Student: One target residue in this site has no side chain at all, a glycine within a helix. What protein is it in?

Tutor: A putative regulatory protein from Bradyrhizobium sp. All structures and binding effects here are computed predictions, with no laboratory measurement behind them.

Student: The target sequence, possibly a single domain, is: MENEAEEIEEGIRLAHLAVQLQPNDPIVLTEAAFALAHLSLDLETAITWFDRAIALNPSSALAFGRGALVRVFAGEYVTAAEHADRAMRLSPFDTFTFIFCMARGLSHLFRRELTDALTWLRKANQANPRHASTFLHLASALSHSGQLDDARTAISQLLEMRPMSSVTWQRQHRYSPEDANEYLLEGARMAGLPE

The starting minibinder is: MSLTEEEEELIEEKRKAILKLLKKKMLKGDDDNFEEDLKKFVEEVEKIAKKVLKKSNNPKFKEIVKKNVEQAIILYKLYKIISNRF

Predicted structure:
């Protein structure tokens, strides 16, 4: 717990240090932006760094695709979907394809486009079946679409990987806008995520 | 003290090798021990850097190679910190 706060503070410091040391390296900008967004929710700075990376290298799948997820956190769902799609076209078999698919899927989920959300969240799971958050997102999309048995299975997988997961914990550690996160949690609760 | 064309090419080649190693470590999702994983990564990056550092006595060349190592270590630490969080 004290180590968690220290790790977060250290990560924020390291993200800024990395950009300070190489402010015009698209790879550094992309990695630092992704970390900064997750650790601090300074989404404005993170998006600025992603946009700079894209300007410096418009063929960077990671800048578009990781940036797409961070744009979901910022509620910029249309741009997120476009950038995720660009990332997948730029790098169809990328190591981080699951992030691109997840960004696309969440952009649809938070716009209540359940069929497309399920399509892309299933692809995210196929690309990385060991990423716990994907099961949370998939469960919510399944619940909202009325596929409750499959949603419960997804929550069971999440709880195997993260036994401490709960509605309360997810609310306290949300990345996405409050209304989007509550929609996510409503679906997760329907699937059996403990309070 | 400027870099020769050959020195510039060598720096970029080894920077790409280091970043490829970083990507490989990210893909494997290594084990639970942050300090041990970091130590192994540093050793691998420094091995790559030592080969490159032998190719020139130009101080600017050496400084850039060492900065690339420092950056790789920073990026790996960032990866390890956030891998538990999303």
């Amino acid at each position: 717990m004290e180590n968690e706060a220290e790790e977060i503070e250290e990560g924020i410091r390291l993200a800024h240090l990395a950009v300070q040391l190489q402010p015009n390296d698209p790879i550094v900008l992309t990695e630092a932006a992704f970390a900064l967004a997750h650790l601090s929710l300074d989404l404005e700075t993170a998006i600025t760094w992603f946009d700079r990376a894209i300007a410096l290298n418009p063929s960077s799948a990671l800048a578009f695709g990781r940036g797409a997820l961070v744009r979901v956190f910022a509620g910029e769902y249309v741009t997120a979907a476009e950038h995720a799609d660009r990332a997948m076209r730029l790098s169809p078999f990328d190591t981080f394809t699951f992030i691109f698919c997840m960004a696309r899927g969440l952009s649809h989920l938070f716009r209540r486009e359940l069929t497309d959300a399920l399509t892309w969240l299933r692809k995210a799971n196929q690309a990385n079946p060991r990423h716990a958050s994907t099961f949370l997102h998939l469960a919510s999309a399944l619940s909202h679409s009325g596929q409750l048995d499959d949603a419960r299975t997804a929550i069971s997988q999440l709880l195997e990987m993260r036994p401490m997961s709960s509605v309360t914990w997810q609310r306290q550690h949300r990345y996405s806008p409050e209304d989007a996160n509550e929609y996510l949690l409503e679906g997760a609760r329907m699937a059996g995520l403990p309070e | 003290m400027s870099l020769t064309e050959e020195e510039e090419e060598l720096i970029e080649e080894k920077r790409k090798a280091i970043l490829k190693l970083l990507k490989k470590k990210m893909l494997k999702g290594d084990d639970d021990n942050f300090e041990e994983d970091l130590k192994k990564f540093v050793e691998e990056v420094e091995k790559i850097a030592k080969k490159v550092l032998k190719k020139s006595n130009n101080p600017k060349f050496k400084e850039i190679v060492k900065k690339n190592v420092e950056q790789a270590i920073i990026l790996y630490k960032l990866y390890k910190i956030i891998s538990n969080r999303f």

Tutor: That glycine is the target's G11. Throughout, replaced residues belong to the binder, and the residues they touch belong to the target.

Student: The first candidate has R15D and F86L. R15 forms a salt bridge with D25, and F86 rests on F34, H38, F98, I99 and H131. How does the pair change affinity?

Tutor: It probably lowers it, so the start remains the running best. Leucine keeps F34 and H38 and makes a backbone hydrogen bond to H131, but misses F98 and I99. Aspartate loses the salt bridge and may repel D25, a plausible cause.

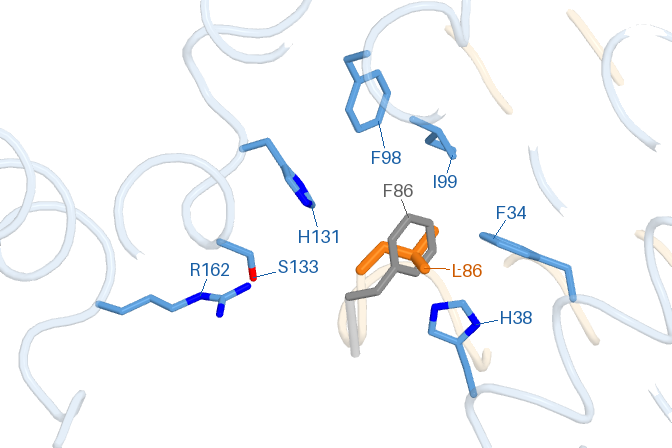
F86L near F34, H38 and H131, with the old side chain gray, the new one orange and target residues blue. Each close-up shows one of several predicted models, with close polar atoms joined by dashes; the text counts only contacts that most of the models share.

Student: L19 touches I27, while R85 pairs with E4, touches I8 and hydrogen-bonds through the backbone to Y175. Is L19F with R85F better, worse or the same?

Tutor: About the same in prediction, so neither is kept. F19 still touches I27. F85 keeps the Y175 bond and lies against E4, I8 and L39, perhaps making up for the salt bridge with nonpolar contact.

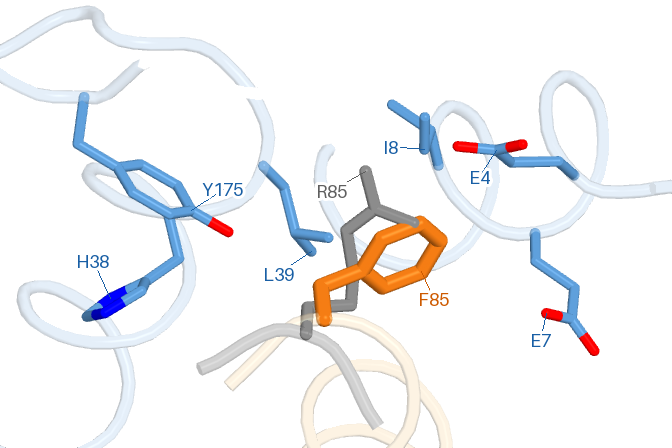
R85F among E4, I8, L39 and Y175.

Student: N68 and Q71 both hydrogen-bond to Q22. Q71 also bonds to the backbone of A18 and touches A18 and V28. Are N68Q and Q71V likely to reinforce the interaction?

Tutor: Yes, likely reinforced, and this becomes the running best. Q68 only grazes Q22, V71 nestles against L21, Q22 and V28, and the binder's K67 now reaches L21. This largely greasy patch may prefer valine to a polar amide, though the two replacements share the credit.

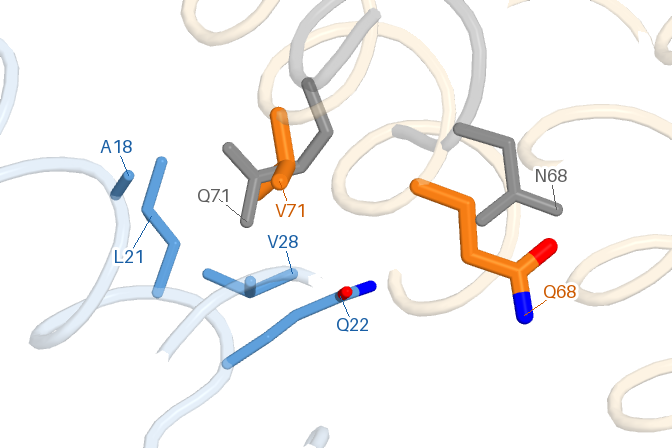
Q71V and N68Q beside A18, L21, Q22 and V28.

Student: What's the likely effect of K67F and L75W? K67 leans on L21, and L75 on V28 and E31.

Tutor: Likely a large loss in binding. No reliable bound arrangement emerges, so the new contacts are unknown. Tryptophan may be too bulky for the space leucine fills.

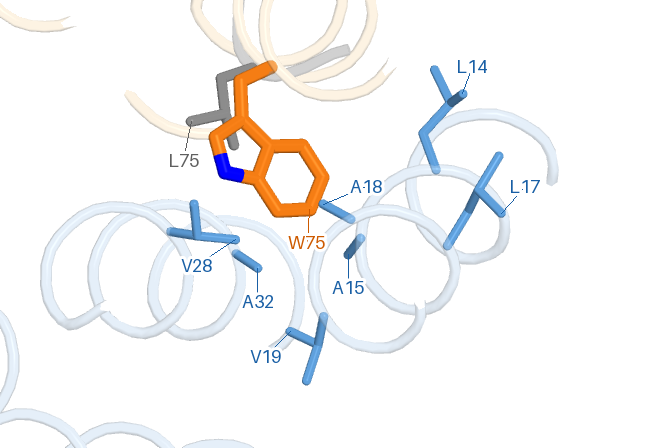
L75W laid onto the earlier pose, near A18, V28 and A32.

Student: Verdict on L27W, L75K, L78I and I81V? L27 touches T95 and F96, and L75 touches V28 and E31. L78 covers G11, L14, A15 and A35, while I81 meets E7 and L39.

Tutor: Predicted to be severely detrimental, with the binder's placement uncertain. Lysine could put a charge against V28, and isoleucine branches closer to the backbone than leucine, but the blame cannot be divided.

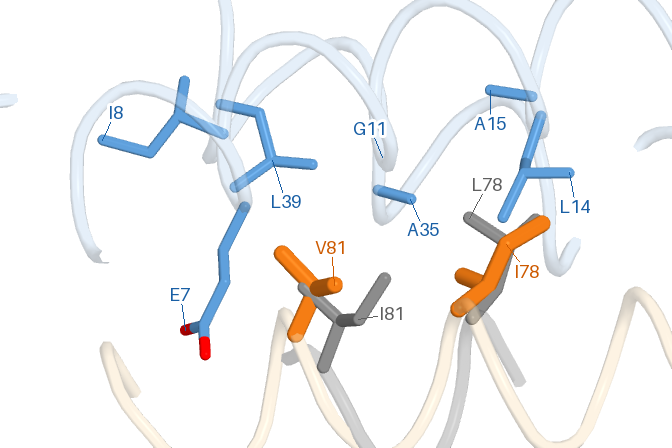
L78I and I81V around G11, L14, A35 and L39.

Student: How do V71L, K77M, L78F and F86L change affinity? V71 contacts L21, Q22 and V28, K77 lies on L14, L78 covers the G11 patch, and F86 sits by F34, H38, F98, I99 and H131.

Tutor: They probably lower it sharply, leaving no trustworthy pose. Glycine and alanines make a shallow hollow under position 78, which a rigid ring may fit poorly.

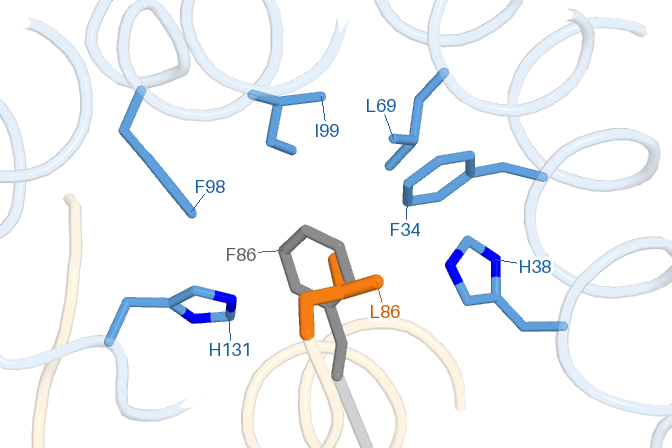
F86L near F34, H38, F98 and H131.

Student: I74 rests on L14 and L17, and R85 on E4 and I8. How does I74W with R85N compare with the running best?

Tutor: Far worse in prediction, with no dependable complex. Tryptophan may crowd the two leucines, and short, neutral asparagine cannot form the E4 salt bridge.

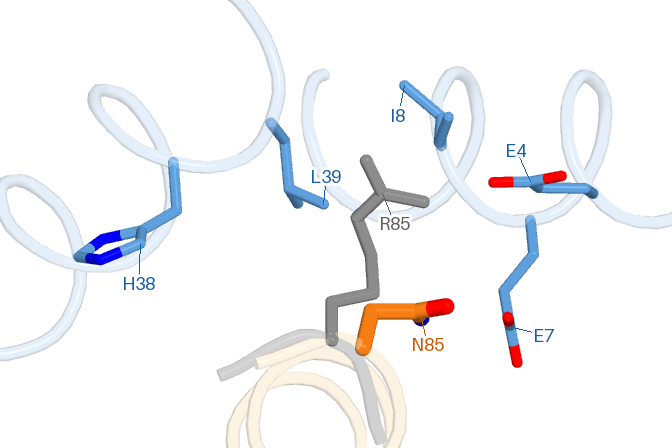
R85N laid onto the earlier pose, near E4, E7 and I8.

Student: From those same contacts, would I74M and R85H reinforce the interaction?

Tutor: No, they likely undermine it. M74 spreads over L14, L17, A18 and L21, and H85 hydrogen-bonds to E4 and touches I8. However, the binder's E70 leaves L21 and its I82 leaves F34. Extra reach at one position may unsettle packing elsewhere.

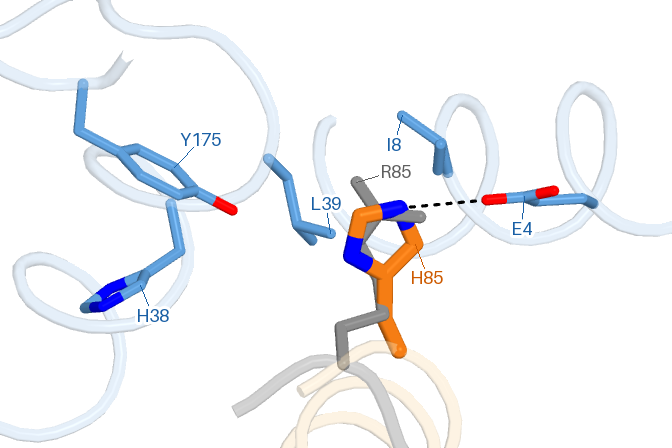
R85H beside E4, I8 and L39.

Student: What's the likely effect of R15K, K67Q, I81V and R85K? The old residues meet D25, L21, E7 with L39, and E4 with I8, respectively.

Tutor: Likely no real change, so the running best stands. Both lysines keep their salt bridges, and Q67 and V81 keep their partners. K85 trades I8 for L39 and a backbone bond to Y175. Preserving the charge pairs and most packing seems sufficient.

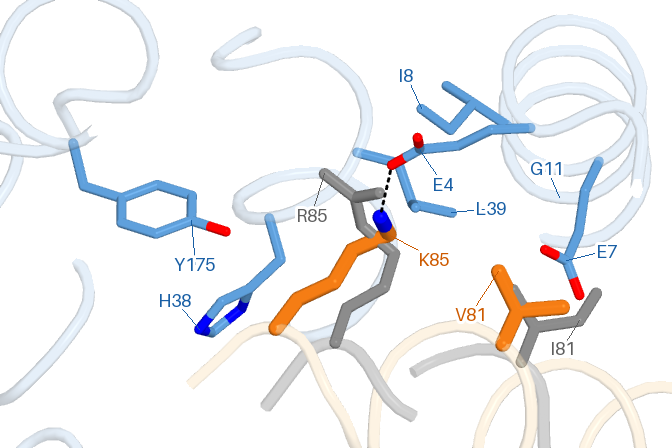
R85K and I81V near E4, E7, L39 and Y175.

Student: Verdict on L78Y and I82V? L78 fills the hollow at G11, and I82 touches F34, A35 and L39.

Tutor: Heavily detrimental in prediction, with no convincing pose. Tyrosine would push a ring and a hydroxyl into a snug nonpolar spot, while valine may underfill the neighboring one.

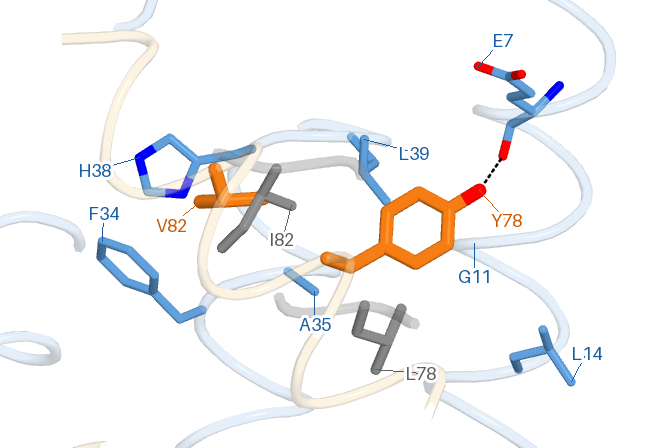
L78Y and I82V among G11, F34, A35 and L39.

Student: How does L78Y, in that same hollow, change affinity when paired with L27K? L27 lies on T95 and F96.

Tutor: It probably lowers it greatly, and the placement is again unresolved. Tyrosine is the shared suspect, although it never appears alone.

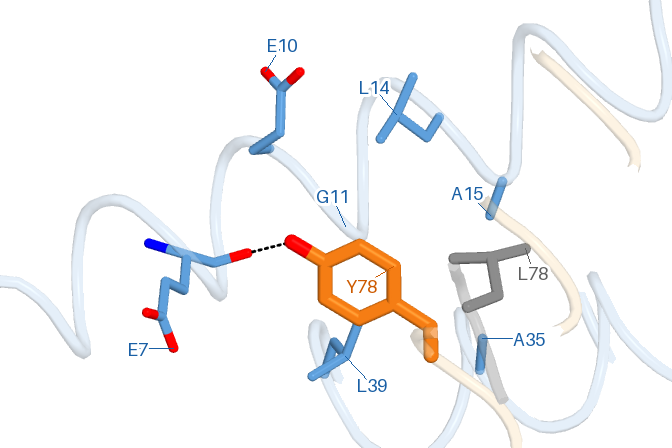
L78Y near G11, L14, A15 and A35.

Student: E70 touches L21, I74 touches L14 and L17, L75 touches V28 and E31, and L78 covers G11. Is a candidate with E70Q, I74S, L75Y and L78F better, worse or the same?

Tutor: It is predicted to be much worse, without a credible binding mode. Serine removes nonpolar surface while two rings add bulk, which may spoil the fit of the binder's third helix.

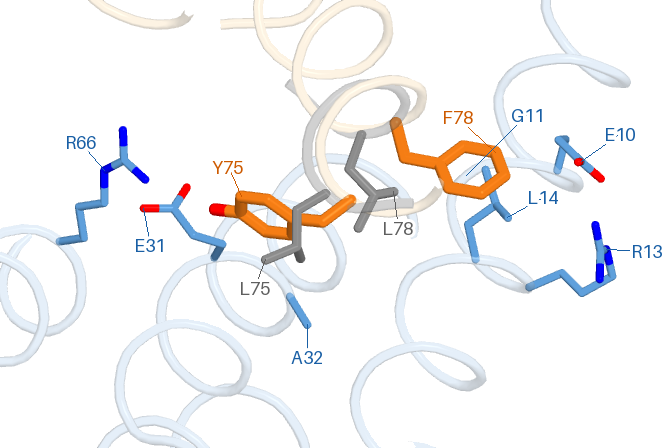
L78F and L75Y laid onto the earlier pose, near G11, L14, E31 and A32.

Student: Might I81P, I82T, R85E and F86Y reinforce the interaction? I81 meets E7 and L39, I82 meets F34, A35 and L39, R85 meets E4 and I8, and F86 sits by F34, H38 and their neighbors.

Tutor: No, it is likely undermined. P81 has no lasting contact, T82 keeps only A35, E85 brushes H38, H131, S133 and R162, and Y86 moves to Y175. Proline may distort the helix, and glutamate is a poor partner for E4.

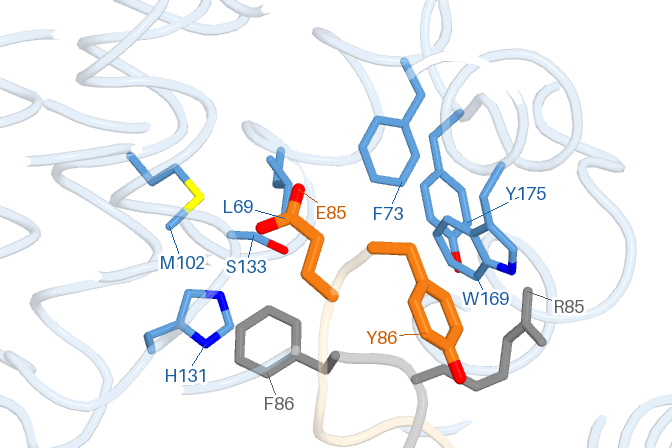
F86Y and R85E near H131, S133 and Y175, with the old binder laid onto the new pose.

Student: What's the likely effect of M26S and F86I? M26 touches E31, and F86 touches F34, H38, F98, I99 and H131.

Tutor: Likely no real change, and neither is kept. S26 has no stable partner, while I86 retains F34, H38 and the backbone bond to H131. The ring's reach to F98 and I99 appears dispensable.

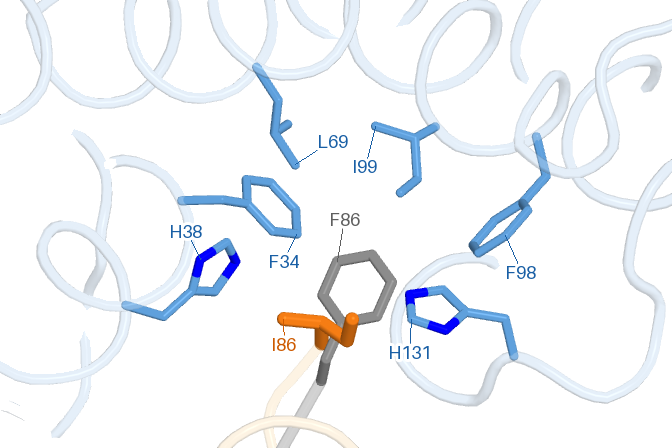
F86I near F34, H38, I99 and H131.

Student: Verdict on F86I, from that same seat, with I18L, D31I and D32E? Those three binder positions make no consistent contact with the target.

Tutor: Predicted to be beneficial, and all four enter the running best. I86 again holds F34, H38 and H131, and the binder's R85 gains L39. The other three stay out of contact. Since F86I brings no gain alongside M26S, the contacts leave this improvement largely unexplained.

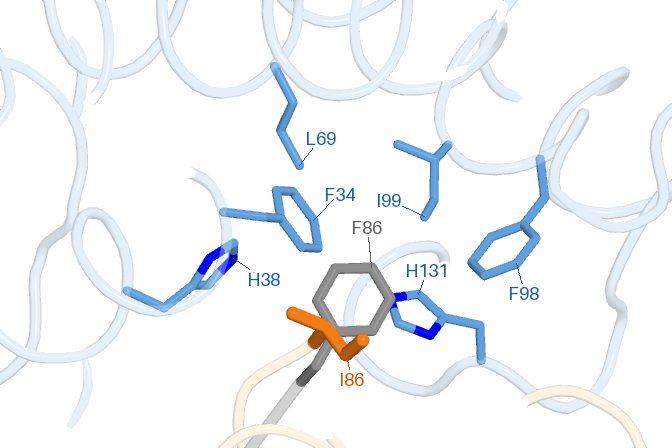
F86I beside F34, H38 and H131.

Student: How do L27K, E70Y, K80R and R85Q change affinity? L27 touches T95 and F96, and E70 touches L21. K80 now pairs with E7, and R85 pairs with E4 and E7 while touching I8 and L39.

Tutor: They probably lower it. Y70 adds L17, but K27 loses F96 and the binder's L75 loses E31. R80 has no steady partner, and Q85 keeps only I8 and L39. Losing the salt bridges to both glutamates may contribute.

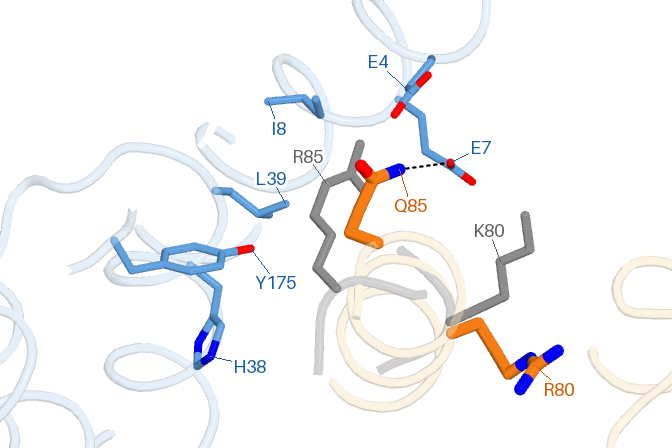
R85Q and K80R near E4, E7, I8 and L39.

Student: R15 pairs with D25, M26 touches E31, E70 touches L21, and I81 touches E7 and L39. How does a candidate with R15K, M26Y, E70N and I81P compare?

Tutor: Worse in prediction. K15 and P81 keep their partners, Y26 hydrogen-bonds to E31 and touches F96, and N70 hardly reaches L21. Elsewhere, the binder's K80 lies against E7, but its L27 loses F96, I82 loses F34, and R85 loses the E7 salt bridge. Proline, lacking a backbone NH, may disturb the helix.

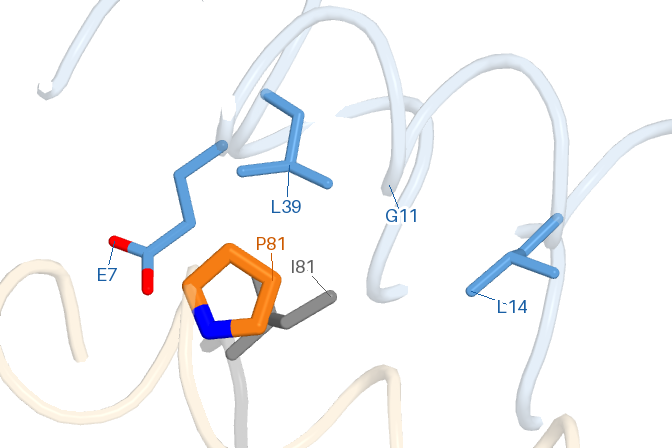
I81P near E7, G11 and L39.

Student: Which design is best overall?

Tutor: The one carrying I18L, D31I, D32E, N68Q, Q71V and F86I, predicted to bind far better than the start: MSLTEEEEELIEEKRKALLKLLKKKMLKGDIENFEEDLKKFVEEVEKIAKKVLKKSNNPKFKEIVKKQVEVAIILYKLYKIISNRI

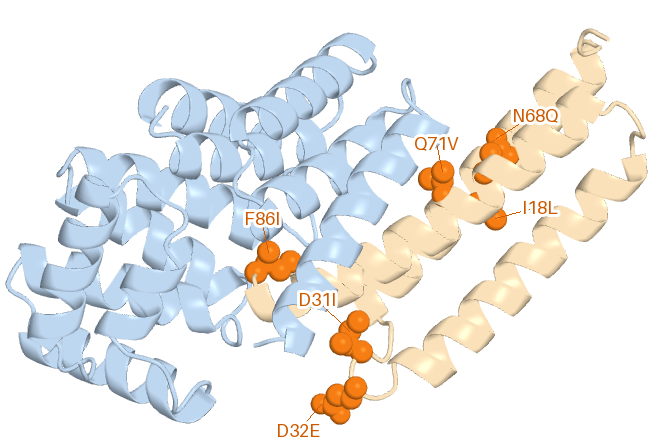
The final complex, target pale blue and binder pale orange, with side chains that differ from the start as orange spheres.

Student: What does this target want from a binder?

Tutor: The predictions favor a helix with moderately sized aliphatic side chains: V71 against L21 and V28, I74 on L14 and L17, L75 on V28 and E31, L78 over G11, and I82 on F34, A35 and L39. Position 81 accepts isoleucine or valine, and 86 phenylalanine or isoleucine. On the first helix, leucine at 27 suits T95 and F96.

At the edges, they favor positive residues at 15, 80 and 85, facing the target's D25, E7 and E4, though phenylalanine is tolerated at 85. They disfavor rings at 74, 75 and 78, proline at 81, and acids at 15 or 85. Each of those warnings comes from combined replacements, so it is an inference from the pattern.